Fitting a nanobody to a charged helical surface

A surface that mixes charged groups with small hydrophobic patches poses a chemical problem: a binder must cover the nonpolar atoms without stripping water from polar groups it cannot pair. The site here was such a surface, mostly helical, on the molybdopterin synthase sulfur carrier subunit of Leptospira wolffii, and the binder was a 119-residue nanobody. All structures and outcomes below reflect how a predictive model saw the interface, and none was measured at the bench.

Target sequence: MNIELYCFAAMKDYFPARDSLSLEKVETVADLRNHLAVLKPDSSDLLRLCRFAINHTIVADEVKLFDGATVAVLPPSSGG

Starting nanobody: QVQLQESGGGLVQAGGSLRLSCAASGISISTGLLAWYRQTPGKQRERIAIISNTGLTNYVDSVKGRFTISRDDAKNTMYLQMNSLIPEDTAVYYCNLKNILAPGGENFWGRGTQVTVSS

In silico complex, binder last:
Amino acid sequence: MNIELYCFAAMKDYFPARDSLSLEKVETVADLRNHLAVLKPDSSDLLRLCRFAINHTIVADEVKLFDGATVAVLPPSSGG
Amino acid sequence: QVQLQESGGGLVQAGGSLRLSCAASGISISTGLLAWYRQTPGKQRERIAIISNTGLTNYVDSVKGRFTISRDDAKNTMYLQMNSLIPEDTAVYYCNLKNILAPGGENFWGRGTQVTVSS
Repeated sequence: MNIELYCFAAMKDYFPARDSLSLEKVETVADLRNHLAVLKPDSSDLLRLCRFAINHTIVADEVKLFDGATVAVLPPSSGG
Repeated sequence: QVQLQESGGGLVQAGGSLRLSCAASGISISTGLLAWYRQTPGKQRERIAIISNTGLTNYVDSVKGRFTISRDDAKNTMYLQMNSLIPEDTAVYYCNLKNILAPGGENFWGRGTQVTVSS
């Protein structure tokens, strides 16, 4: 499946602000979180704190991805 | 109680091979991010290989092409196949399981197994 990944704030230290990903065997947001942590292992501690959104709606890790999804990776706000 | 137990370490001549195993108990590895680290005296522990719950892998340059991380979720065990060993691979090798489902997930370590590569 293909998704559009949008990374914000500190996540842009590890990934481009926008990227198209081709994913195999990745079904859920949890799988995507795991996948990103392997692509950039130094981001794993930050990824554990991130929230994910699909099409502008914050979602839990068990939510399934779909082909063409727009996925945002949202680290904790530094401004409080 | 969660435990990770490494096995398969030992003494091997340069150019040889070893296969390390890490058996988990008290937790399923099926959702975990799994890694192998190594540490030499006086240096920080270094992550050398990592594998996702879906089988995606990443390696540091010093082991690419020589080491292969794998997982067998049915046996609750992960492995490190180490080929073409060189004396610089001498270290204590640790397995690591990181639960990255939801913030604050747990991080577990094995006790380590010594690998010694003689010239």

Residues are numbered sequentially along each chain, not by an antibody scheme. At the start, the binder's CDR2 loop lay across the target's Lys25, Asp31, Asn34, His35, Val38, Leu39 and Pro41. CDR3 reached the target's Ala30, Arg33, Asn34, Ser44, Asp45 and Arg48, and the binder's framework Arg47 formed a salt bridge with target Asp42. Each mutant carried one or more swaps in the binder and was compared with the parent, the best design up to that point.

The first mutant, I100M in CDR3, was expected to enhance affinity. The binder's Ile100 had packed against target Arg33, Asn34 and Arg48. Methionine kept that packing and also reached target Ser44 and Leu47, although a backbone hydrogen bond to Arg33 disappeared, as did the contact of binder Leu33 with target Ala37. A longer, unbranched side chain probably followed this surface more closely. The mutant became the parent.

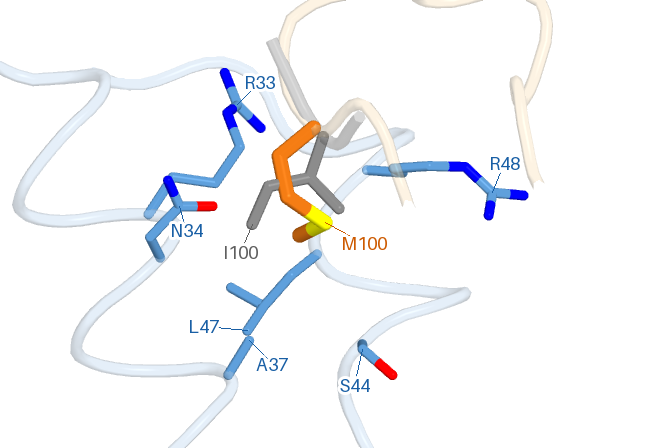
I100M is shown with target Arg33, Asn34, Ser44, Leu47 and Arg48, with the old side chain gray, the new one orange and target residues blue. The close-ups each come from a single predicted structure, whose polar contacts are dashed; only those that persist from model to model count as bonds in the text.

T54D, in CDR2, was expected to reduce affinity greatly. The binder's Thr54 had rested on target Lys25 and Asp31. Aspartate kept Lys25, touched Val26 and hydrogen-bonded to His35, but left Asp31. The new bond may not have repaid the cost of partly burying a charge near another carboxylate, and threonine stayed.

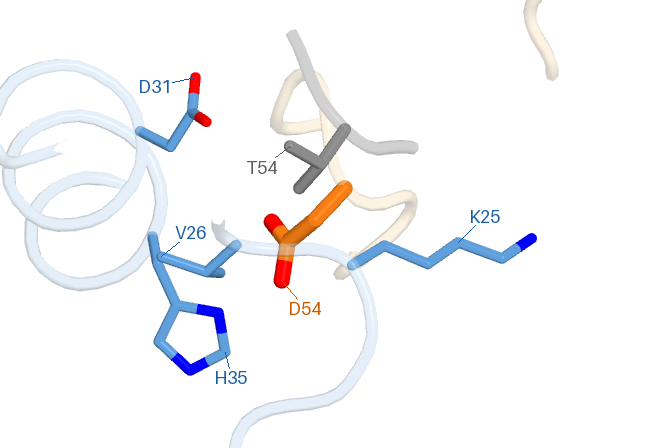
T54D is shown with target Lys25, Val26, Asp31 and His35.

With N58L, predicted affinity fell. The binder's Asn58 had packed on target Val38 and hydrogen-bonded to its backbone, whereas leucine lay against target Pro41. Leucine has no polar group to offer a main chain, which likely explains the loss, even though backbone bonds from CDR3 to target Arg33 and Arg48 appeared.

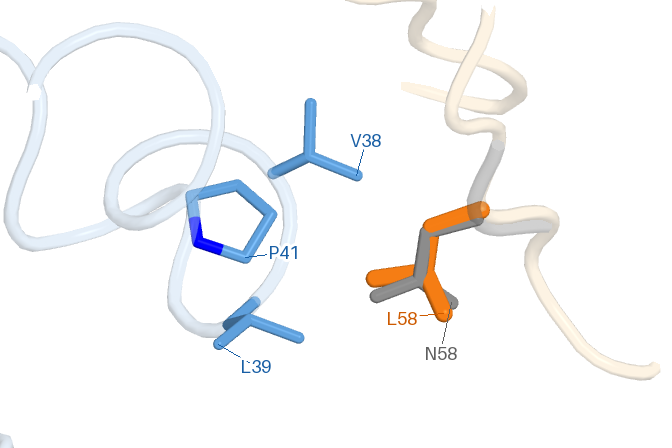
N58L is shown with target Val38, Leu39 and Pro41.

G105S was expected to leave affinity about the same. Glycine and serine at this CDR3 position both merely grazed target Arg48, so the added hydroxyl apparently found no useful partner. The parent was retained.

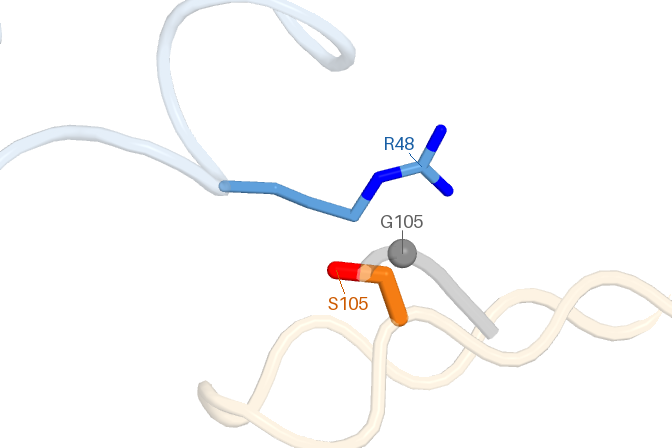
G105S is shown with target Arg48.

For T31S+L56K+L101M+G105A, a large reduction in affinity was expected, and the mutant could not be placed on the target with confidence. In the parent, binder Leu56 had packed on target His35, Val38 and Leu39, and binder Leu101 on target Ala30 and Asp61, while the other two positions made only glancing contact. A charged lysine on the largely nonpolar patch was a plausible cause, but the swaps were not separated.

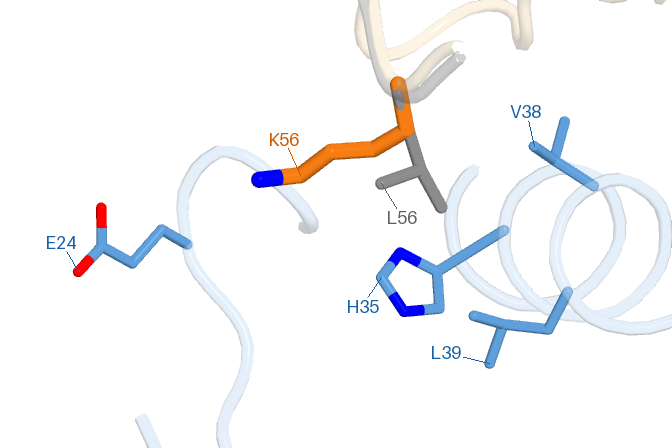
L56K, with the mutant laid onto the parent's pose, is shown with target Glu24, His35, Val38 and Leu39.

L33S+S52Y+T54N+N58K was expected to reduce affinity sharply and yielded no reliable binding arrangement. It put a bulky ring where binder Ser52 had met target Asn34, replaced the threonine on target Lys25 and Asp31, and removed the amide bonded to the backbone of target Val38. Binder Leu33 had only brushed the surface. Crowding and lost hydrogen bonding could both have contributed.

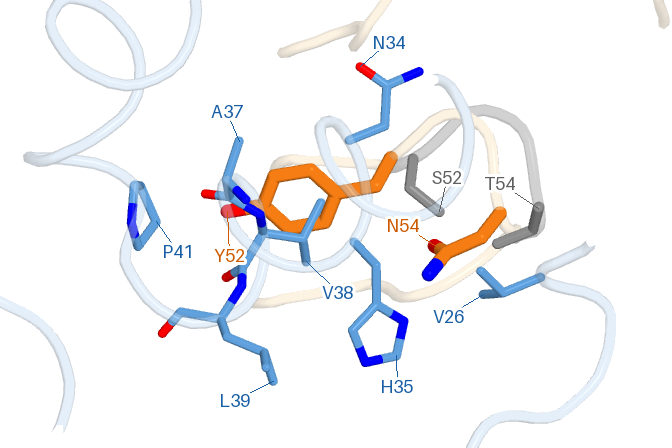
T54N and S52Y, with the mutant laid onto the parent's pose, are shown with target Val26, Asn34, His35 and Val38.

The CDR3 mutant N99D+A102P+G105Q+N107D was expected to enhance affinity. Binder positions 99, 102 and 105 had only skimmed target Arg48, and position 107 had no lasting contact. Now binder Asp99 and Gln105 made hydrogen bonds to Arg48 involving backbone atoms, Asp107 formed a salt bridge with it, and Pro102 packed on target Arg33. Surrounding an arginine with polar and acidic partners probably outweighed the approach of Asp107 to the like-charged target Asp45. No single swap could be credited, and all four passed into the new parent.

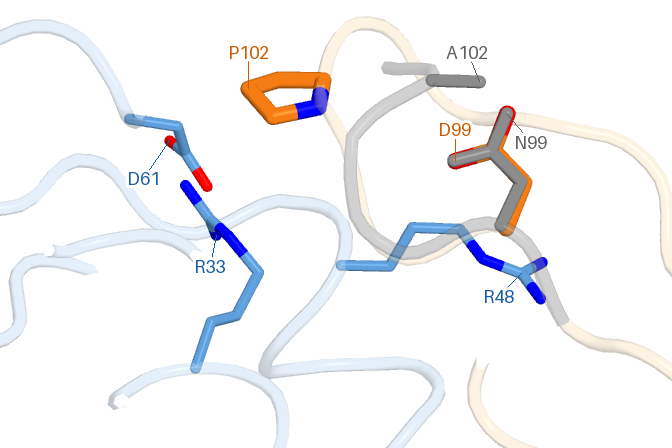
A102P and N99D are shown with target Arg33, Arg48 and Asp61.

An enhancement of affinity was also expected from L33V in CDR1. The binder's leucine had touched target Ala37, whereas valine packed on target Asn34 and Val38. Nearby, binder Asn53 traded a backbone hydrogen bond to target Asn34 for a side-chain one, binder Asn58 gained a bond to the backbone of target Leu39, and binder Met100 took up Ala37. The shorter side chain may have let the loops settle more snugly on the helix. This mutant became the parent.

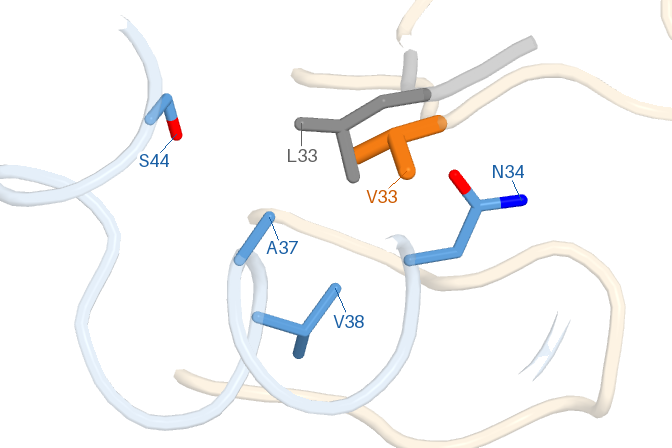
L33V is shown with target Asn34, Ala37, Val38 and Ser44.

V33Q, at the same position, was expected to reduce affinity substantially. Glutamine kept target Val38 but lost Asn34. The bond from binder Asn58 to target Leu39 vanished, binder Gln105 let go of target Arg48, and binder Lys98 came close to that like-charged arginine. Since both leucine and glutamine fared worse than valine, the space seemed to suit a compact nonpolar group.

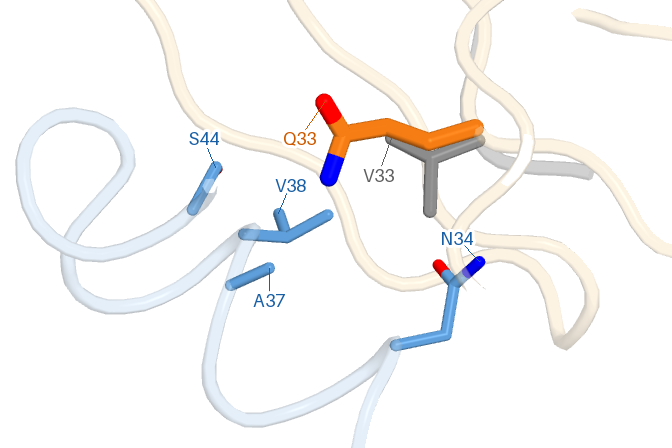
V33Q is shown with target Asn34, Ala37, Val38 and Ser44.

L101N lowered the expected affinity. The binder's Leu101 had covered target Ala30, but asparagine made only faint contact with Ala30, Arg33 and Asp61. Binder Asp99 also lost its backbone bond to target Arg48, and binder Val33 its packing on target Val38. An amide is a poor partner for an alanine methyl group, so lost hydrophobic contact was the likely cause.

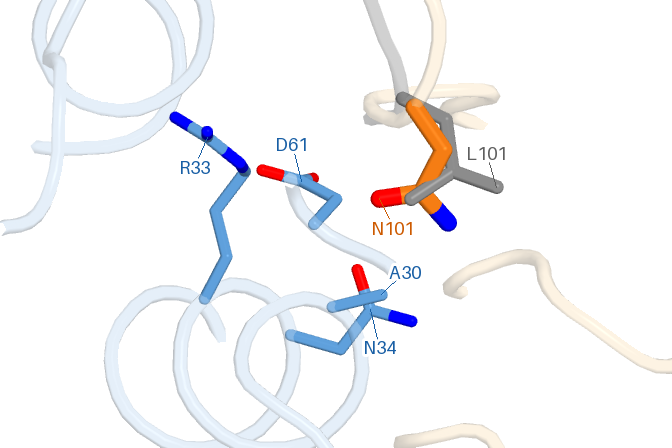
L101N is shown with target Ala30, Arg33, Asn34 and Asp61.

The swap T54M was expected to reduce affinity. In this parent, binder Thr54 packed on target Lys25, Val26 and Asp31, and methionine kept Lys25 and Asp31 but lost Val26. Together with the aspartate mutant, this suggested a niche fitted to a small, neutral, branched residue, where neither charge nor extra length helped.

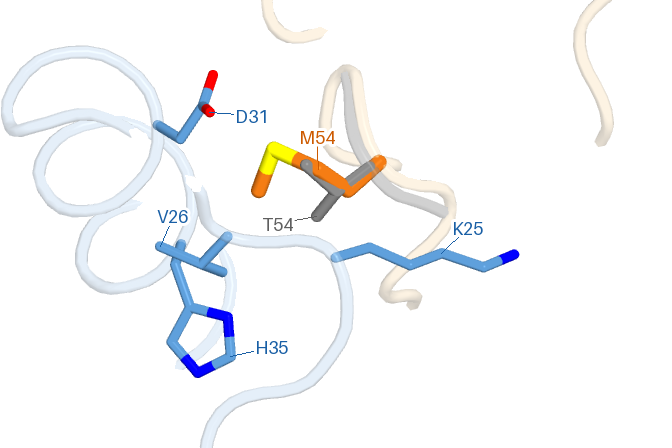
T54M is shown with target Lys25, Val26, Asp31 and His35.

Little change in affinity was expected from T57V. Threonine and valine are similar in shape, and at this binder position both lay at the fringe of target Val38. The hydroxyl seemed to contribute little, and the parent stood.

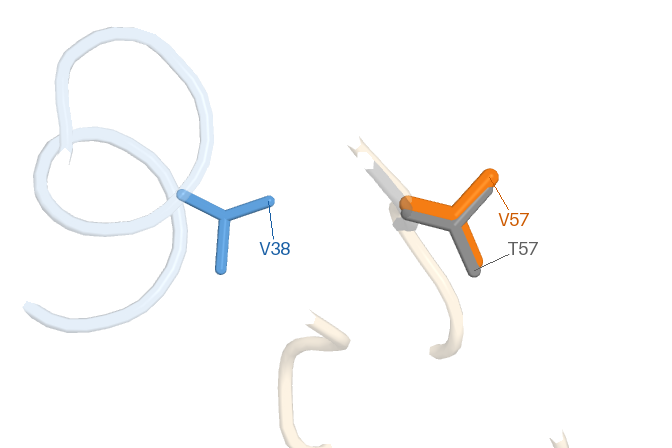
T57V is shown with target Val38.

V33G+T54Y+L101I+D107N was expected to reduce affinity severely, with no trustworthy model of the complex. It removed the binder side chain that had packed on target Asn34 and Val38, put a large ring in the threonine's niche, reshaped the residue over target Ala30, and neutralized the partner of target Arg48. Any of these could have mattered.

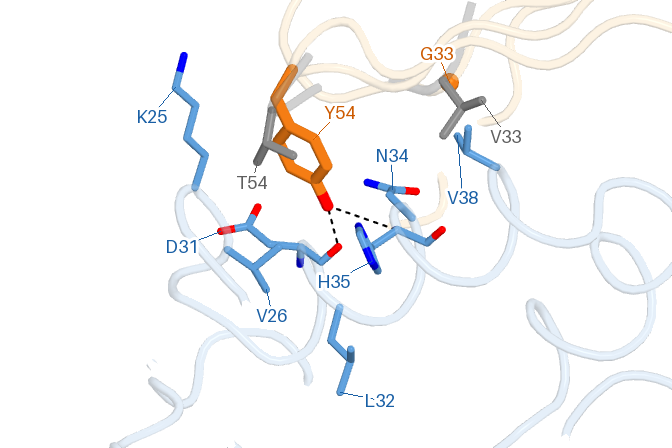
T54Y and V33G, with the mutant laid onto the parent's pose, are shown with target Lys25, Val26, Asp31, Asn34 and Val38.

Expected affinity dropped steeply for L56H+L101I+P102T+E106Q. The nanobody shifted on the target, and none of the new residues held a stable contact. Binder Leu56 had covered target His35, Val38 and Leu39, and binder Leu101 had covered Ala30, while the other two positions were peripheral. Binder Val33 and Ser52 also left target Val38. Disturbing hydrophobic anchors in two loops at once may have dislodged the binder, though the individual effects remained unknown.

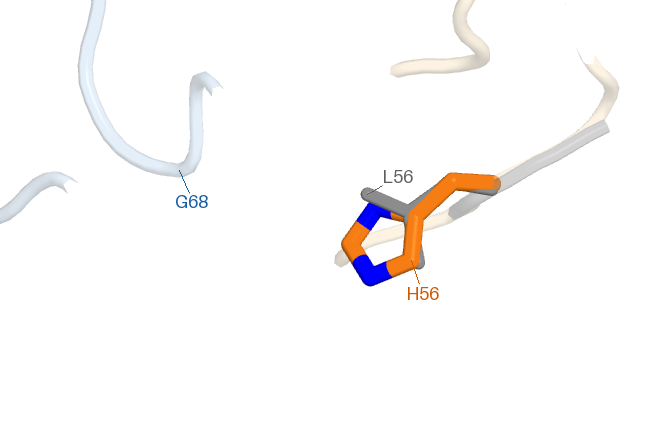
L56H, with the parent laid onto the mutant's pose, is shown with target Gly68.

P102R was expected to reduce affinity. The binder's proline had by now only light contact with target Arg33 and Asp61. Arginine made a backbone hydrogen bond to target Arg48, and binder Lys98 gained a salt bridge with target Asp45, but binder Gln105 lost its hold on Arg48 and binder Val33 left target Val38. Proline may have helped shape the loop, and added positive charge may have been unwelcome near two target arginines.

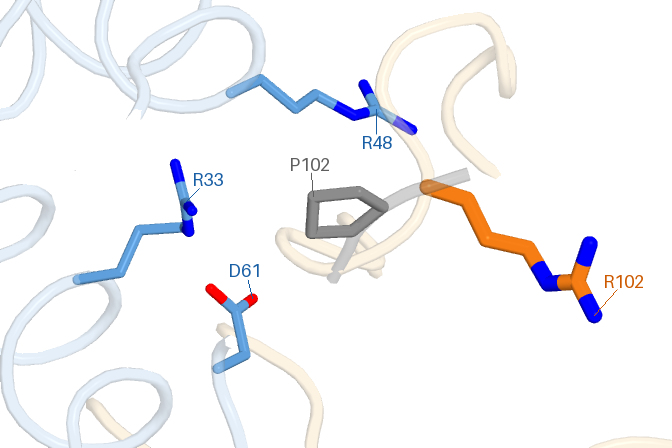
P102R is shown with target Arg33, Arg48 and Asp61.

T57A left the expected affinity essentially unchanged. Alanine, like threonine and valine, only brushed target Val38, so this binder position appeared tolerant. Binder Val33 lost its packing on Val38 without evident cost, a sign that this contact alone did not decide the outcomes. The swap was not kept.

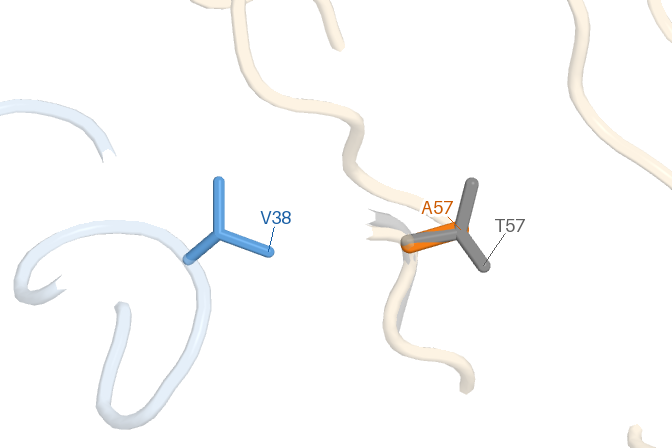
T57A is shown with target Val38.

T31S, in CDR1, was expected to have little effect on affinity. The binder's Thr31 hydrogen-bonded to target Asn34 through the backbone, and serine did the same. A main-chain interaction can survive the loss of a side-chain methyl group, and the parent remained in place.

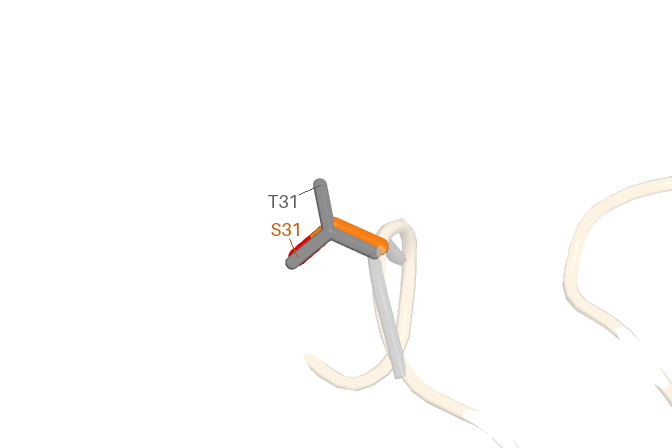
T31S is shown, with no target residue near enough to be drawn.

For the CDR2 mutant I50L+N53L+T54Y+L56K, a major reduction in affinity was expected, and no dependable complex emerged. Binder Ile50 had packed on target Val38 and Pro41, and binder Asn53 had hydrogen-bonded to target Asp31 and Asn34, which a leucine side chain cannot do. T54Y and L56K had each appeared in other mutants with similarly poor predictions, but never alone, so their separate costs stayed uncertain.

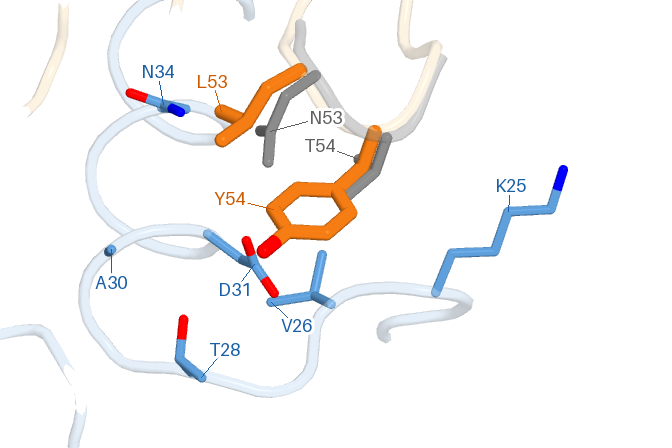
T54Y and N53L, with the mutant laid onto the parent's pose, are shown with target Lys25, Val26, Ala30, Asp31 and Asn34.

The best design overall was L33V+N99D+I100M+A102P+G105Q+N107D. It was expected to have much higher affinity than the starting nanobody, and its interface was modelled with confidence.

Final nanobody: QVQLQESGGGLVQAGGSLRLSCAASGISISTGVLAWYRQTPGKQRERIAIISNTGLTNYVDSVKGRFTISRDDAKNTMYLQMNSLIPEDTAVYYCNLKDMLPPGQEDFWGRGTQVTVSS

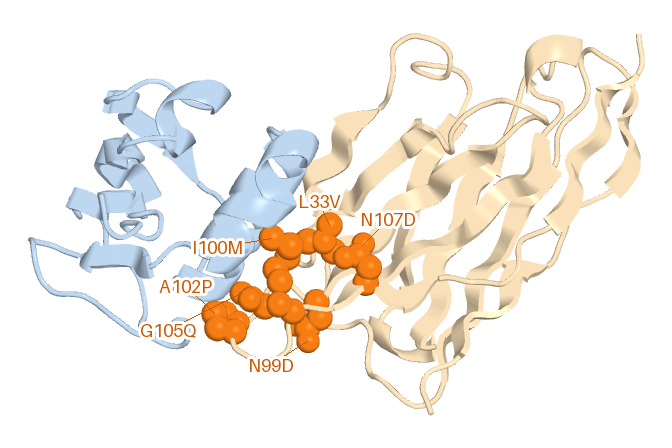
The whole final complex is shown with the target pale blue, the binder pale orange and side chains that differ from the start as orange spheres.

The predictions favored a binder that met each part of this site with matching chemistry. On the target's helix around Asn34 and Val38, they favored a compact valine at binder position 33 and an asparagine at 58 to bond with exposed backbone. Beside target Lys25, Val26 and Asp31, they favored a small neutral threonine at 54. Binder Ile50 and Leu56 covered the nonpolar patch, Asn53 paired with target Asp31 and Asn34, and binder Arg47 with target Asp42, although none of these was tested alone. In CDR3, the preferred features were a flexible methionine at 100, a leucine at 101 over target Ala30, a proline at 102 and, as a group, Asp99, Gln105 and Asp107 around target Arg48. Binder positions 31 and 57 tolerated the modest swaps tried. The changes to avoid, by these predictions, were longer side chains at 33, charge or extra length at 54, loss of the amide at 58, a polar residue at 101, arginine at 102, and the replacement of several well-packed residues at once.